The surface that the nanobody covered on the YlxR domain-containing protein of [Eubacterium] brachy was made of a short stretch of strand and loop and an adjoining helical region. Both parts carried basic side chains, interspersed with polar and hydrophobic ones. All structures and binding outcomes described here were estimated by computation, and none has been measured.

Target sequence: MTRRNKTPYPMRKCVGCNISKNKEELFRISCHNDEIKVDIDGKAMGRGVYLCKNEQCLDRAVKRKSFYRAYGKQLPEKEENWLREKIRKEKNE

Starting nanobody: QVQLVESGGGLVQVGGSLRLSCVVSGSISNDYLMGWYRQAPGKRREMVADIDPDGEIDYAGSVKGRFTISRDNAKKTSYLQMNNVKPEDTGVYYCRLFSLKDYWGQGTQVTVSS

Structure prediction before any mutation:
């Protein structure tokens, strides 16, 4: 009868794949004062949206308009490009 | 640990139908994103369809309305039903399982003939 509270770390659902993962494995995107940005430090204000660090999940989230549903506007091209480049750099390492 | 085995590829006539299967073996929960991709000679591998643990499905625009993805969690199997096939559907079809790691099958050839 054990519930899902047994993980040692906070879990969040990726908006791309809908899989719950440790918060530390995910990008956090936030929106504050109508400005969407990637929250590198975990300190940005606003409601968080979480995303796996891979291109499939990014593509899926963009195509499904996950950021529009959460924030009322699309992920800006600048932030999308930053995320994609960060993913590709880590994949190569 | 986790292996993906595609089957069901082959020769099919334009306008015909074909059903691809992807069987997942190994120790795995149902918490994964299952996808089908395809690659024609000289082209990049492209997403065709995927289905997540909540049953939400995406299709590439070129196949929407003609192809149907499904999954049977009890059998650990994903299906791609290809209807009204066209010559441009020719290629190698791969299943992909994304969870903590990213797994690909070896591919199955689909050839659409007139």
């Amino acid at each position: 009868m054990t519930r899902r509270n047994k993980t040692p770390y906070p879990m969040r659902k990726c908006v791309g794949c809908n899989i719950s993962k440790n918060k530390e494995e995910l990008f956090r995107i936030s929106c504050h004062n109508d400005e969407i940005k990637v929250d590198i430090d975990g300190k940005a204000m606003g409601r968080g949206v979480y995303l796996c660090k891979n291109e499939q999940c990014l593509d899926r989230a963009v195509k499904r308009k996950s950021f529009y549903r959460a924030y009322g506007k699309q992920l800006p091209e600048k932030e999308e490009n930053w995320l994609r480049e960060k993913i590709r750099k880590e994949k190569n390492e | 640990q986790v292996q993906l085995v595609e089957s069901g590829g082959g020769l099919v006539q334009v306008g015909g139908s074909l059903r691809l299967s992807c069987v997942v073996s190994g120790s795995i929960s149902n918490d994964y994103l299952m996808g089908w991709y395809r690659q024609a000679p000289g082209k990049r591998r492209e997403m065709v369809a995927d289905i997540d643990p909540d049953g939400e499905i995406d299709y590439a625009g070129s196949v929407k309305g003609r192809f149907t993805i499904s999954r049977d969690n009890a059998k650990k199997t994903s299906y791609l039903q290809m209807n009204n096939v066209k010559p441009e559907d020719t290629g190698v079809y791969y299943c992909r399982l994304f969870s903590l790691k990213d797994y690909w099958g070896q591919g199955t050839q689909v050839t659409v003939s007139s």

Residues are numbered sequentially along each chain, not by an antibody scheme. In the starting model, the binder's CDR1 lay against target Cys17 and Ile19, its acidic CDR2 paired with target Lys13, Arg60 and Arg64, and its CDR3 reached target Lys21 and Gln56. Each step was made on, and compared with, the best design so far, called the parent.

## Step 1: Arg96 to Leu

In CDR3, binder Arg96, which hydrogen-bonded to target Gln56 and rested against it, was changed to Leu. The variant ranked worse and was dropped. It could not be placed reliably on the target, possibly because leucine cannot supply that hydrogen bond.

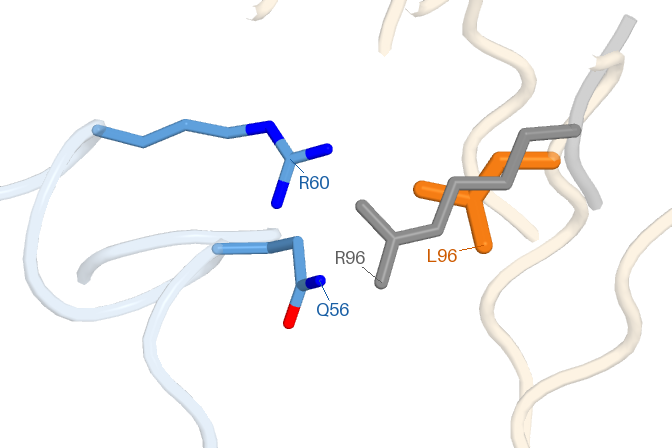
Binder Arg96 to Leu, with the old side chain in gray, the new one in orange, and target Gln56 and Arg60 in blue. These views use one predicted model apiece and draw its polar contacts as dashes; the discussion ignores those that don't recur across predictions.

## Step 2: Phe98 to Glu

Binder Phe98, a CDR3 residue lying against target Cys17, Cys52, Asn54 and Cys57, became Glu. The calculation favored this substitution, and the variant became the parent. Glu98 formed a salt bridge with target Arg60, while binder Asp52 switched from Arg60 to target Arg64 and binder Glu56 paired with target Arg69. The added charge pairing apparently outweighed both the lost aromatic packing and a new close approach between two positive residues, binder Arg96 and target Arg60.

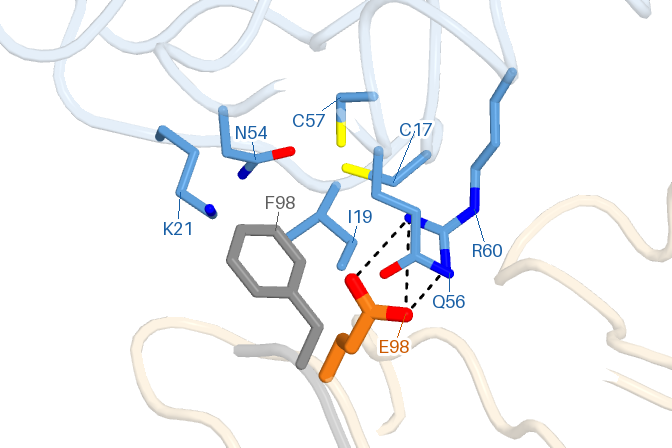
Binder Phe98 to Glu among target residues including Cys17, Asn54, Cys57 and Arg60.

## Step 3: Tyr32 to Phe and Asp54 to Glu

Two binder substitutions came together: Tyr32 to Phe, at a CDR1 position that only grazed target Ile19, and Asp54 to Glu, at a CDR2 position paired with target Lys13. The variant ranked better, and both were carried forward. Phe32 remained peripheral, whereas Glu54 kept the salt bridge and also lay against target Asn18. The longer acid may have helped, but neither change was tested alone.

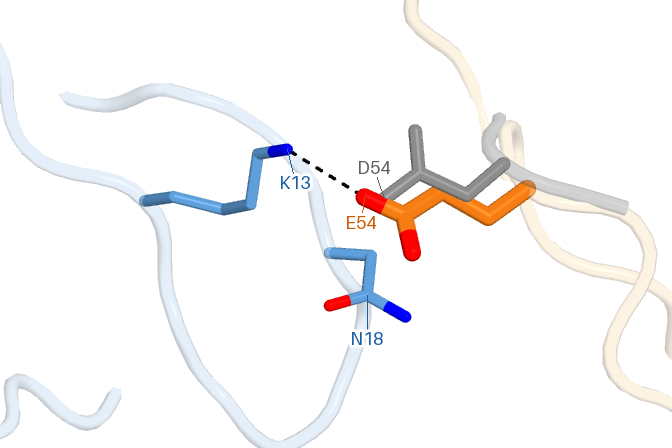
Binder Asp54 to Glu beside target Lys13 and Asn18.

## Step 4: Leu33 to Ile

Binder Leu33 in CDR1, in contact with target Cys17 and Arg60, was exchanged for its isomer Ile. The result ranked far worse, so the parent stood. Ile33 touched target Cys17 and Ile19 but no longer Arg60, and binder Tyr37 and Arg96 both lost their hydrogen bonds to target Gln56. Branching nearer the backbone may have shifted how the two surfaces met.

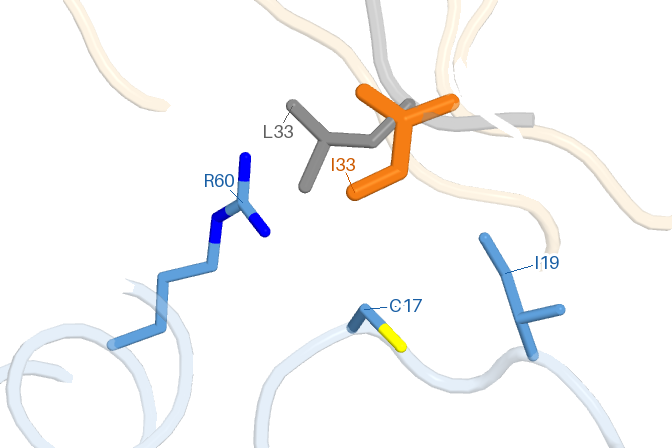
Binder Leu33 to Ile with target Cys17, Ile19 and Arg60.

## Step 5: Asp50 to Glu

Binder Asp50 in CDR2, which formed salt bridges with target Arg60 and Arg64, was lengthened to Glu. This design ranked better and took over as parent. Glu50 held both arginines, while binder Asp58 lost its bridge to Arg64. The contacts alone did not explain the gain, although an extra methylene may have allowed better pairing geometry.

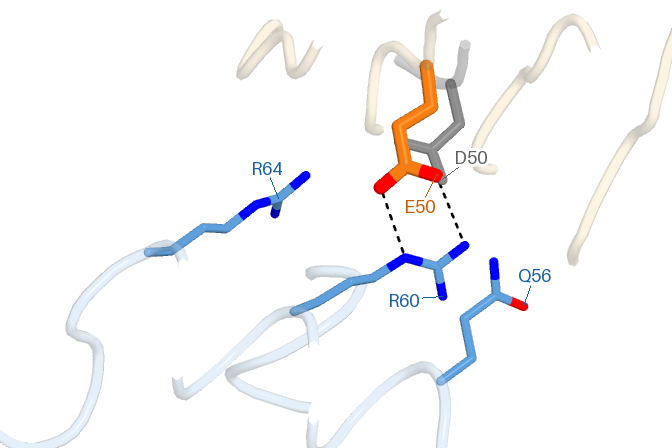
Binder Asp50 to Glu near target Gln56, Arg60 and Arg64.

## Step 6: Leu33 to Thr and Glu56 to Asp

This step combined Leu33 to Thr with Glu56 to Asp in the binder. The leucine had rested on target Cys17 and Arg60, and the glutamate had only brushed target Asn18, Arg64 and Arg69. The pair was strongly disfavored and discarded. No dependable pose emerged. Threonine, branched like isoleucine but smaller and polar, may have packed poorly, though Asp56 could also have contributed.

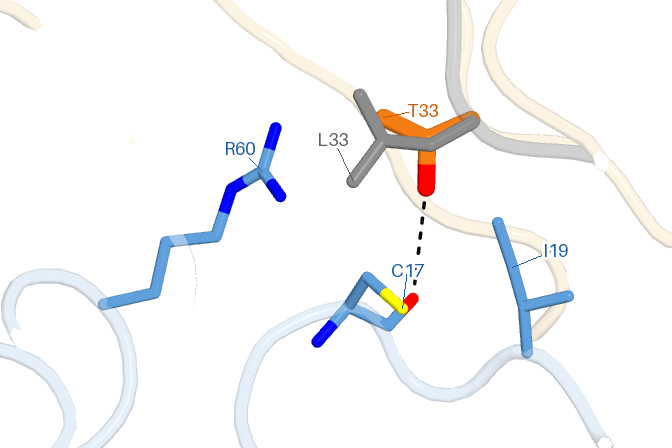
Binder Leu33 to Thr with target Cys17, Ile19 and Arg60.

## Step 7: Phe32 to Val

Binder Phe32, in marginal contact with target Ile19, was reduced to Val. The ranking was essentially unchanged, and the parent was retained. Val32 was equally marginal, suggesting that the ring added little. Binder Leu33 lost its contact with target Arg60 at no evident cost, so that loss alone probably did not explain step 4.

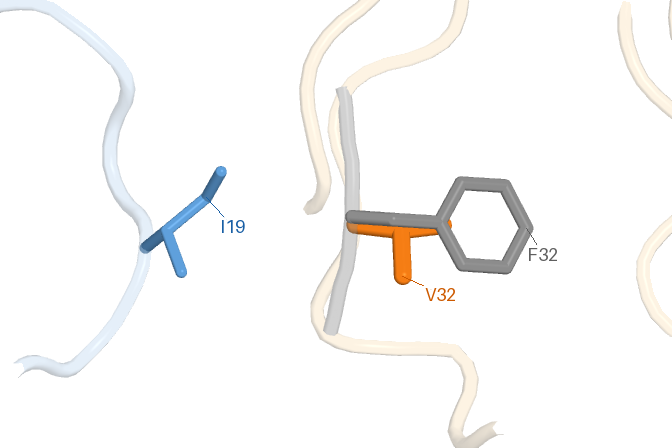
Binder Phe32 to Val beside target Ile19.

## Step 8: Asp52 to Asn and Glu54 to Ser

Two acids in the binder's CDR2 were neutralized, Asp52 to Asn and Glu54 to Ser. Both had touched target Asn18, Asp52 with a hydrogen bond, and they had paired with target Arg64 and Lys13, respectively. The variant ranked far worse and was set aside. Asn52 still lay against Asn18 and Ser54 hydrogen-bonded to it, but both salt bridges were gone. Neutral polar contacts seemingly could not replace charge pairing on this basic surface.

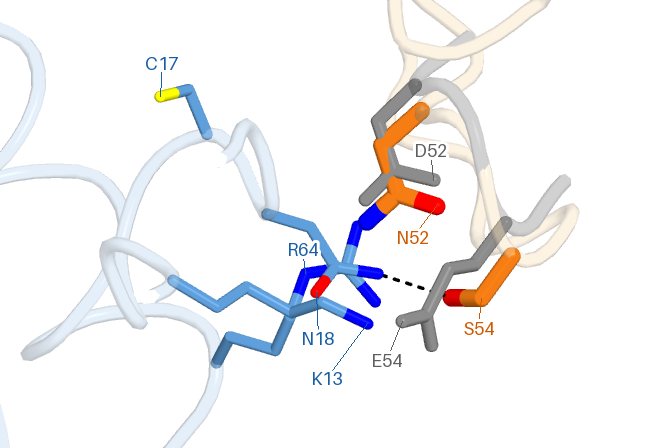
Binder Asp52 to Asn and Glu54 to Ser with target Lys13, Cys17, Asn18 and Arg64.

## Step 9: Phe32 to Met and Asp52 to Gln

Binder Phe32, at the edge of target Ile19, became Met, and binder Asp52, the partner of target Asn18 and Arg64, became Gln. The calculation strongly disfavored the combination, which was not kept. Its placement on the target was uncertain. Since position 32 had tolerated valine, replacing the short acid with a longer amide was the likelier cause.

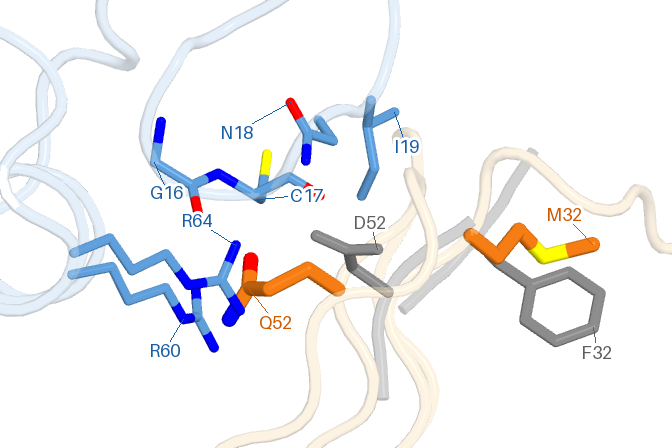
Binder Asp52 to Gln and Phe32 to Met, overlaid on the parent's pose, near target Asn18, Ile19, Arg60 and Arg64.

## Step 10: Glu98 to Phe

Binder Glu98, paired with target Arg60, was returned to the original Phe. The reversion ranked far worse, and Glu98 stayed. The model gave no trustworthy arrangement of the complex, but the outcome agreed with step 2 in suggesting that an acid near Arg60 was worth more than an aromatic ring.

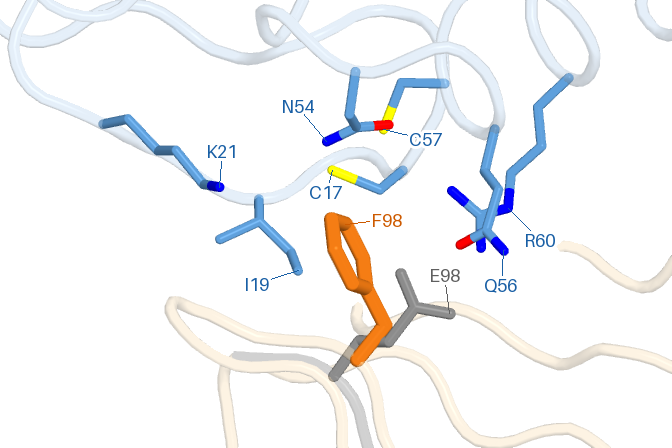
Binder Glu98 to Phe among target residues including Cys17, Lys21, Cys57 and Arg60.

## Step 11: Pro53 to Leu

Binder Pro53, which sat in CDR2 against target Asn18 and Ile19, was replaced by Leu. This variant was heavily disfavored and abandoned. It had no well-defined pose. Leucine may have been too bulky, or the loop may have needed proline's rigidity to present the flanking acids.

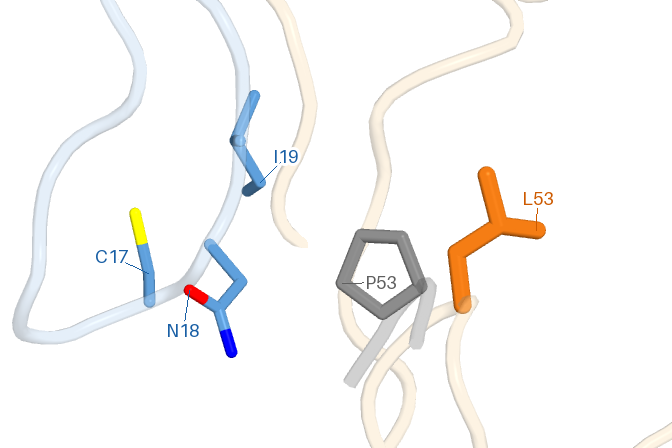
Binder Pro53 to Leu, overlaid on the parent's pose, with target Cys17, Asn18 and Ile19.

## Step 12: Pro53 to Tyr

The same binder proline, resting on target Asn18 and Ile19, was next changed to Tyr. The design ranked far below the parent, which was kept. Tyr53 made no consistent contact with the target. Binder Glu54 gained a hydrogen bond to target Asn18, but binder Asp31 and Leu33 came away from target Ile19 and Arg60, respectively. The large ring probably could not occupy proline's compact site, unsettling CDR1 as well.

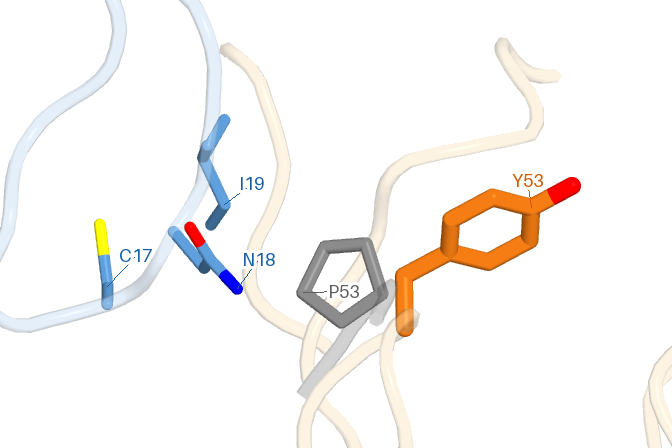
Binder Pro53 to Tyr beside target Cys17, Asn18 and Ile19.

## Step 13: Leu33 to Gln and Asp52 to Tyr

Binder Leu33, lying on target Cys17 and Arg60, became Gln, while binder Asp52, which engaged target Asn18 and Arg64, became Tyr. Together they ranked far worse and were rejected. No reliable complex was predicted. Either the added polarity at a packing position or the exchange of an acid for a bulky ring could have been responsible.

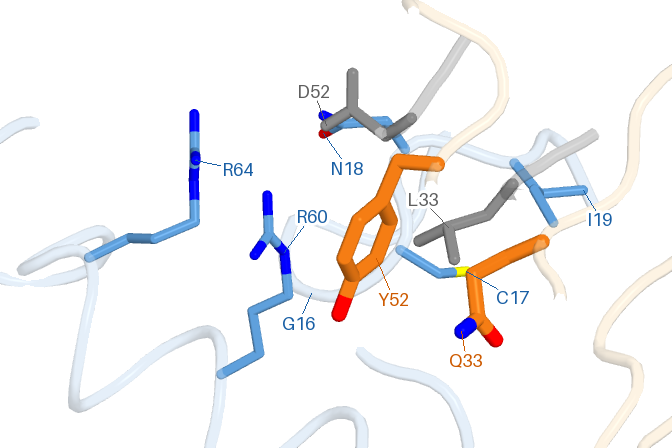
Binder Asp52 to Tyr and Leu33 to Gln near target Cys17, Asn18, Arg60 and Arg64.

## Step 14: Glu54 to Asp and Glu98 to Phe

Two binder positions reverted: Glu54 to Asp, next to target Lys13 and Asn18, and Glu98 to Phe, opposite target Arg60. The variant was disfavored, leaving the parent in place. Asp54 kept both contacts, and Phe98 lay against target Cys17, Lys21, Cys52 and Cys57. Binder Asp52 returned to Arg60, target Arg64 lost its bridges to binder Glu50 and Asp52, and binder Tyr37 lost its hydrogen bond to target Gln56. Glu98 may therefore have freed the CDR2 acids to engage Arg64. Why the penalty was milder than for Phe98 alone remained unclear.

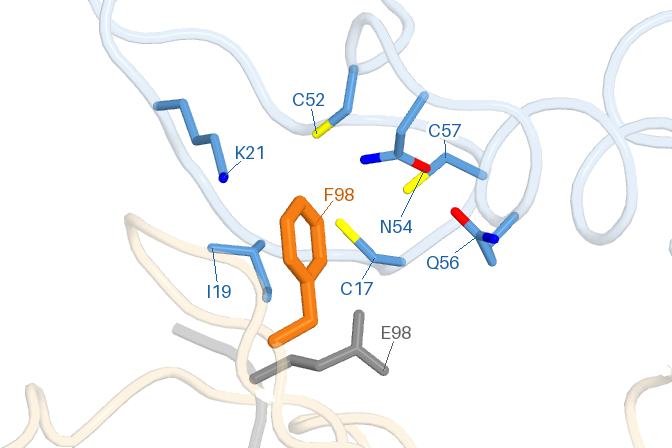
Binder Glu98 to Phe among target residues including Cys17, Lys21, Cys52 and Cys57.

## Step 15: Leu100 to Ile

In CDR3, binder Leu100, which leaned on target Lys21, was changed to Ile. The two designs ranked about equally, and Leu100 was retained. Ile100 had no persistent target contact, implying that the packing against Lys21 contributed little.

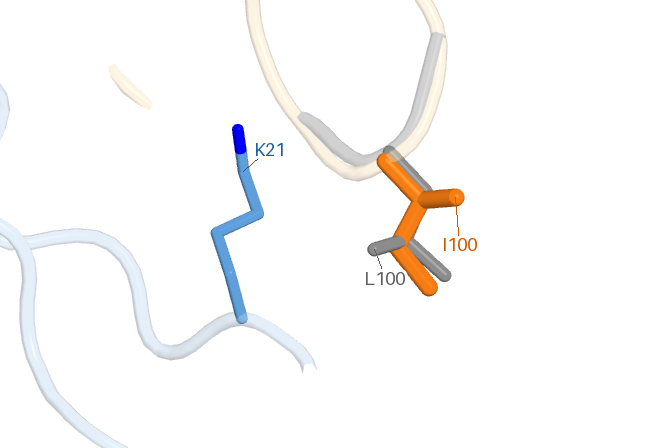
Binder Leu100 to Ile beside target Lys21.

## Step 16: Glu50 to Asp and Pro53 to Asn

Binder Glu50, bridging target Arg60 and Arg64, was shortened to Asp, and binder Pro53, against target Asn18 and Ile19, became Asn. The pair ranked worse and was not adopted. Asp50 kept both salt bridges, while Asn53 traded proline's packing for a hydrogen bond to the backbone of Asn18. Undoing step 5 could account for some or all of the decline, so the small asparagine seemed better tolerated than leucine or tyrosine.

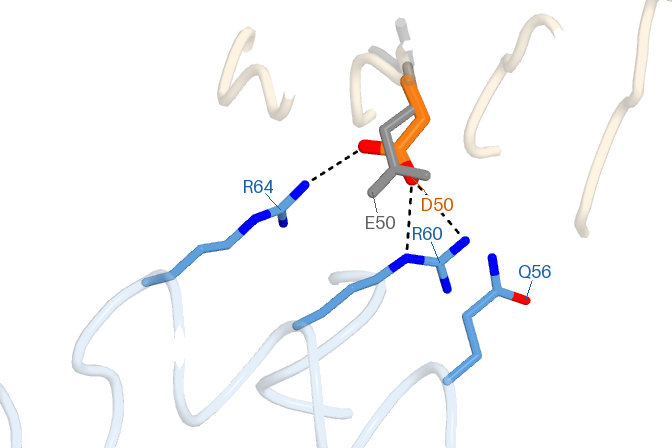
Binder Glu50 to Asp near target Gln56, Arg60 and Arg64.

## Step 17: Glu50 to Ala and Asp52 to Asn

The binder substitutions were Glu50 to Ala and Asp52 to Asn. Both acids had paired with target Arg64, with Glu50 also reaching target Arg60 and Asp52 target Asn18. The calculation strongly disfavored the variant, and the parent remained. No convincing pose was found, plausibly because two negative charges facing the arginines had been removed at once.

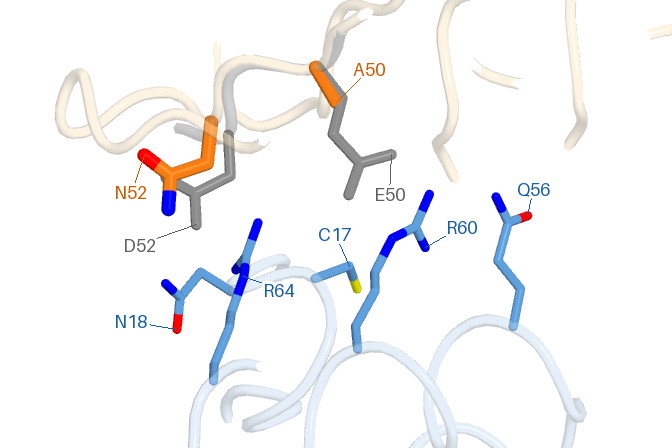
Binder Asp52 to Asn and Glu50 to Ala, overlaid on the parent's pose, near target Asn18, Arg60 and Arg64.

## Step 18: Leu33 to Pro and Glu54 to Pro

Proline replaced both binder Leu33, which touched target Cys17 and Arg60, and binder Glu54, which touched target Lys13 and Asn18. This design ranked far worse and was discarded. Its position on the target was unresolved. Besides removing a packing side chain and a charge, the prolines may have distorted the backbone.

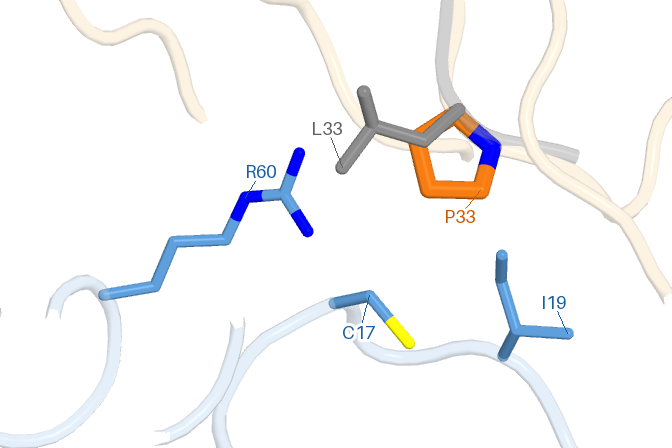
Binder Leu33 to Pro, overlaid on the parent's pose, with target Cys17, Ile19 and Arg60.

## The final design and the target's preferences

The best design was the product of step 5, carrying Tyr32 to Phe, Asp50 to Glu, Asp54 to Glu and Phe98 to Glu. It ranked far better than the starting nanobody, and its interface was predicted with moderate confidence.

Final nanobody: QVQLVESGGGLVQVGGSLRLSCVVSGSISNDFLMGWYRQAPGKRREMVAEIDPEGEIDYAGSVKGRFTISRDNAKKTSYLQMNNVKPEDTGVYYCRLESLKDYWGQGTQVTVSS

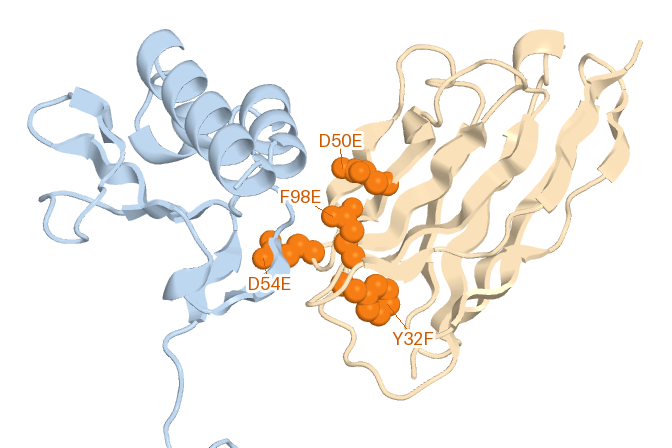
The final complex, with the target in pale blue, the binder in pale orange and the side chains that differ from the start as orange spheres.

The predictions favored a binder that met the target's basic residues with well-placed acids. Glutamate at binder positions 50 and 98 had the clearest support, with both pairing with target Arg60 and Glu50 also reaching target Arg64. Acids at binder positions 52 and 54, facing target Arg64 and Lys13 and both touching Asn18, also appeared to be preferred, although they were only changed alongside other residues.

Among these charges, the calculation favored closely fitted nonpolar side chains: binder Leu33 against target Cys17 and Arg60, and the compact Pro53 against target Asn18 and Ile19. It also preferred arginine to leucine at binder position 96, which joined framework Tyr37 in hydrogen-bonding to target Gln56. Binder Asp31, against target Ile19 and Ser20, and Asp58, paired with target Lys63, were never varied, while positions 32 and 100 tolerated the single hydrophobic exchanges tried. By these predictions, the changes to avoid were neutralizing the CDR2 acids at 50, 52 and 54, restoring the ring at 98, adding bulk at 53, and replacing Leu33, even with its isomer.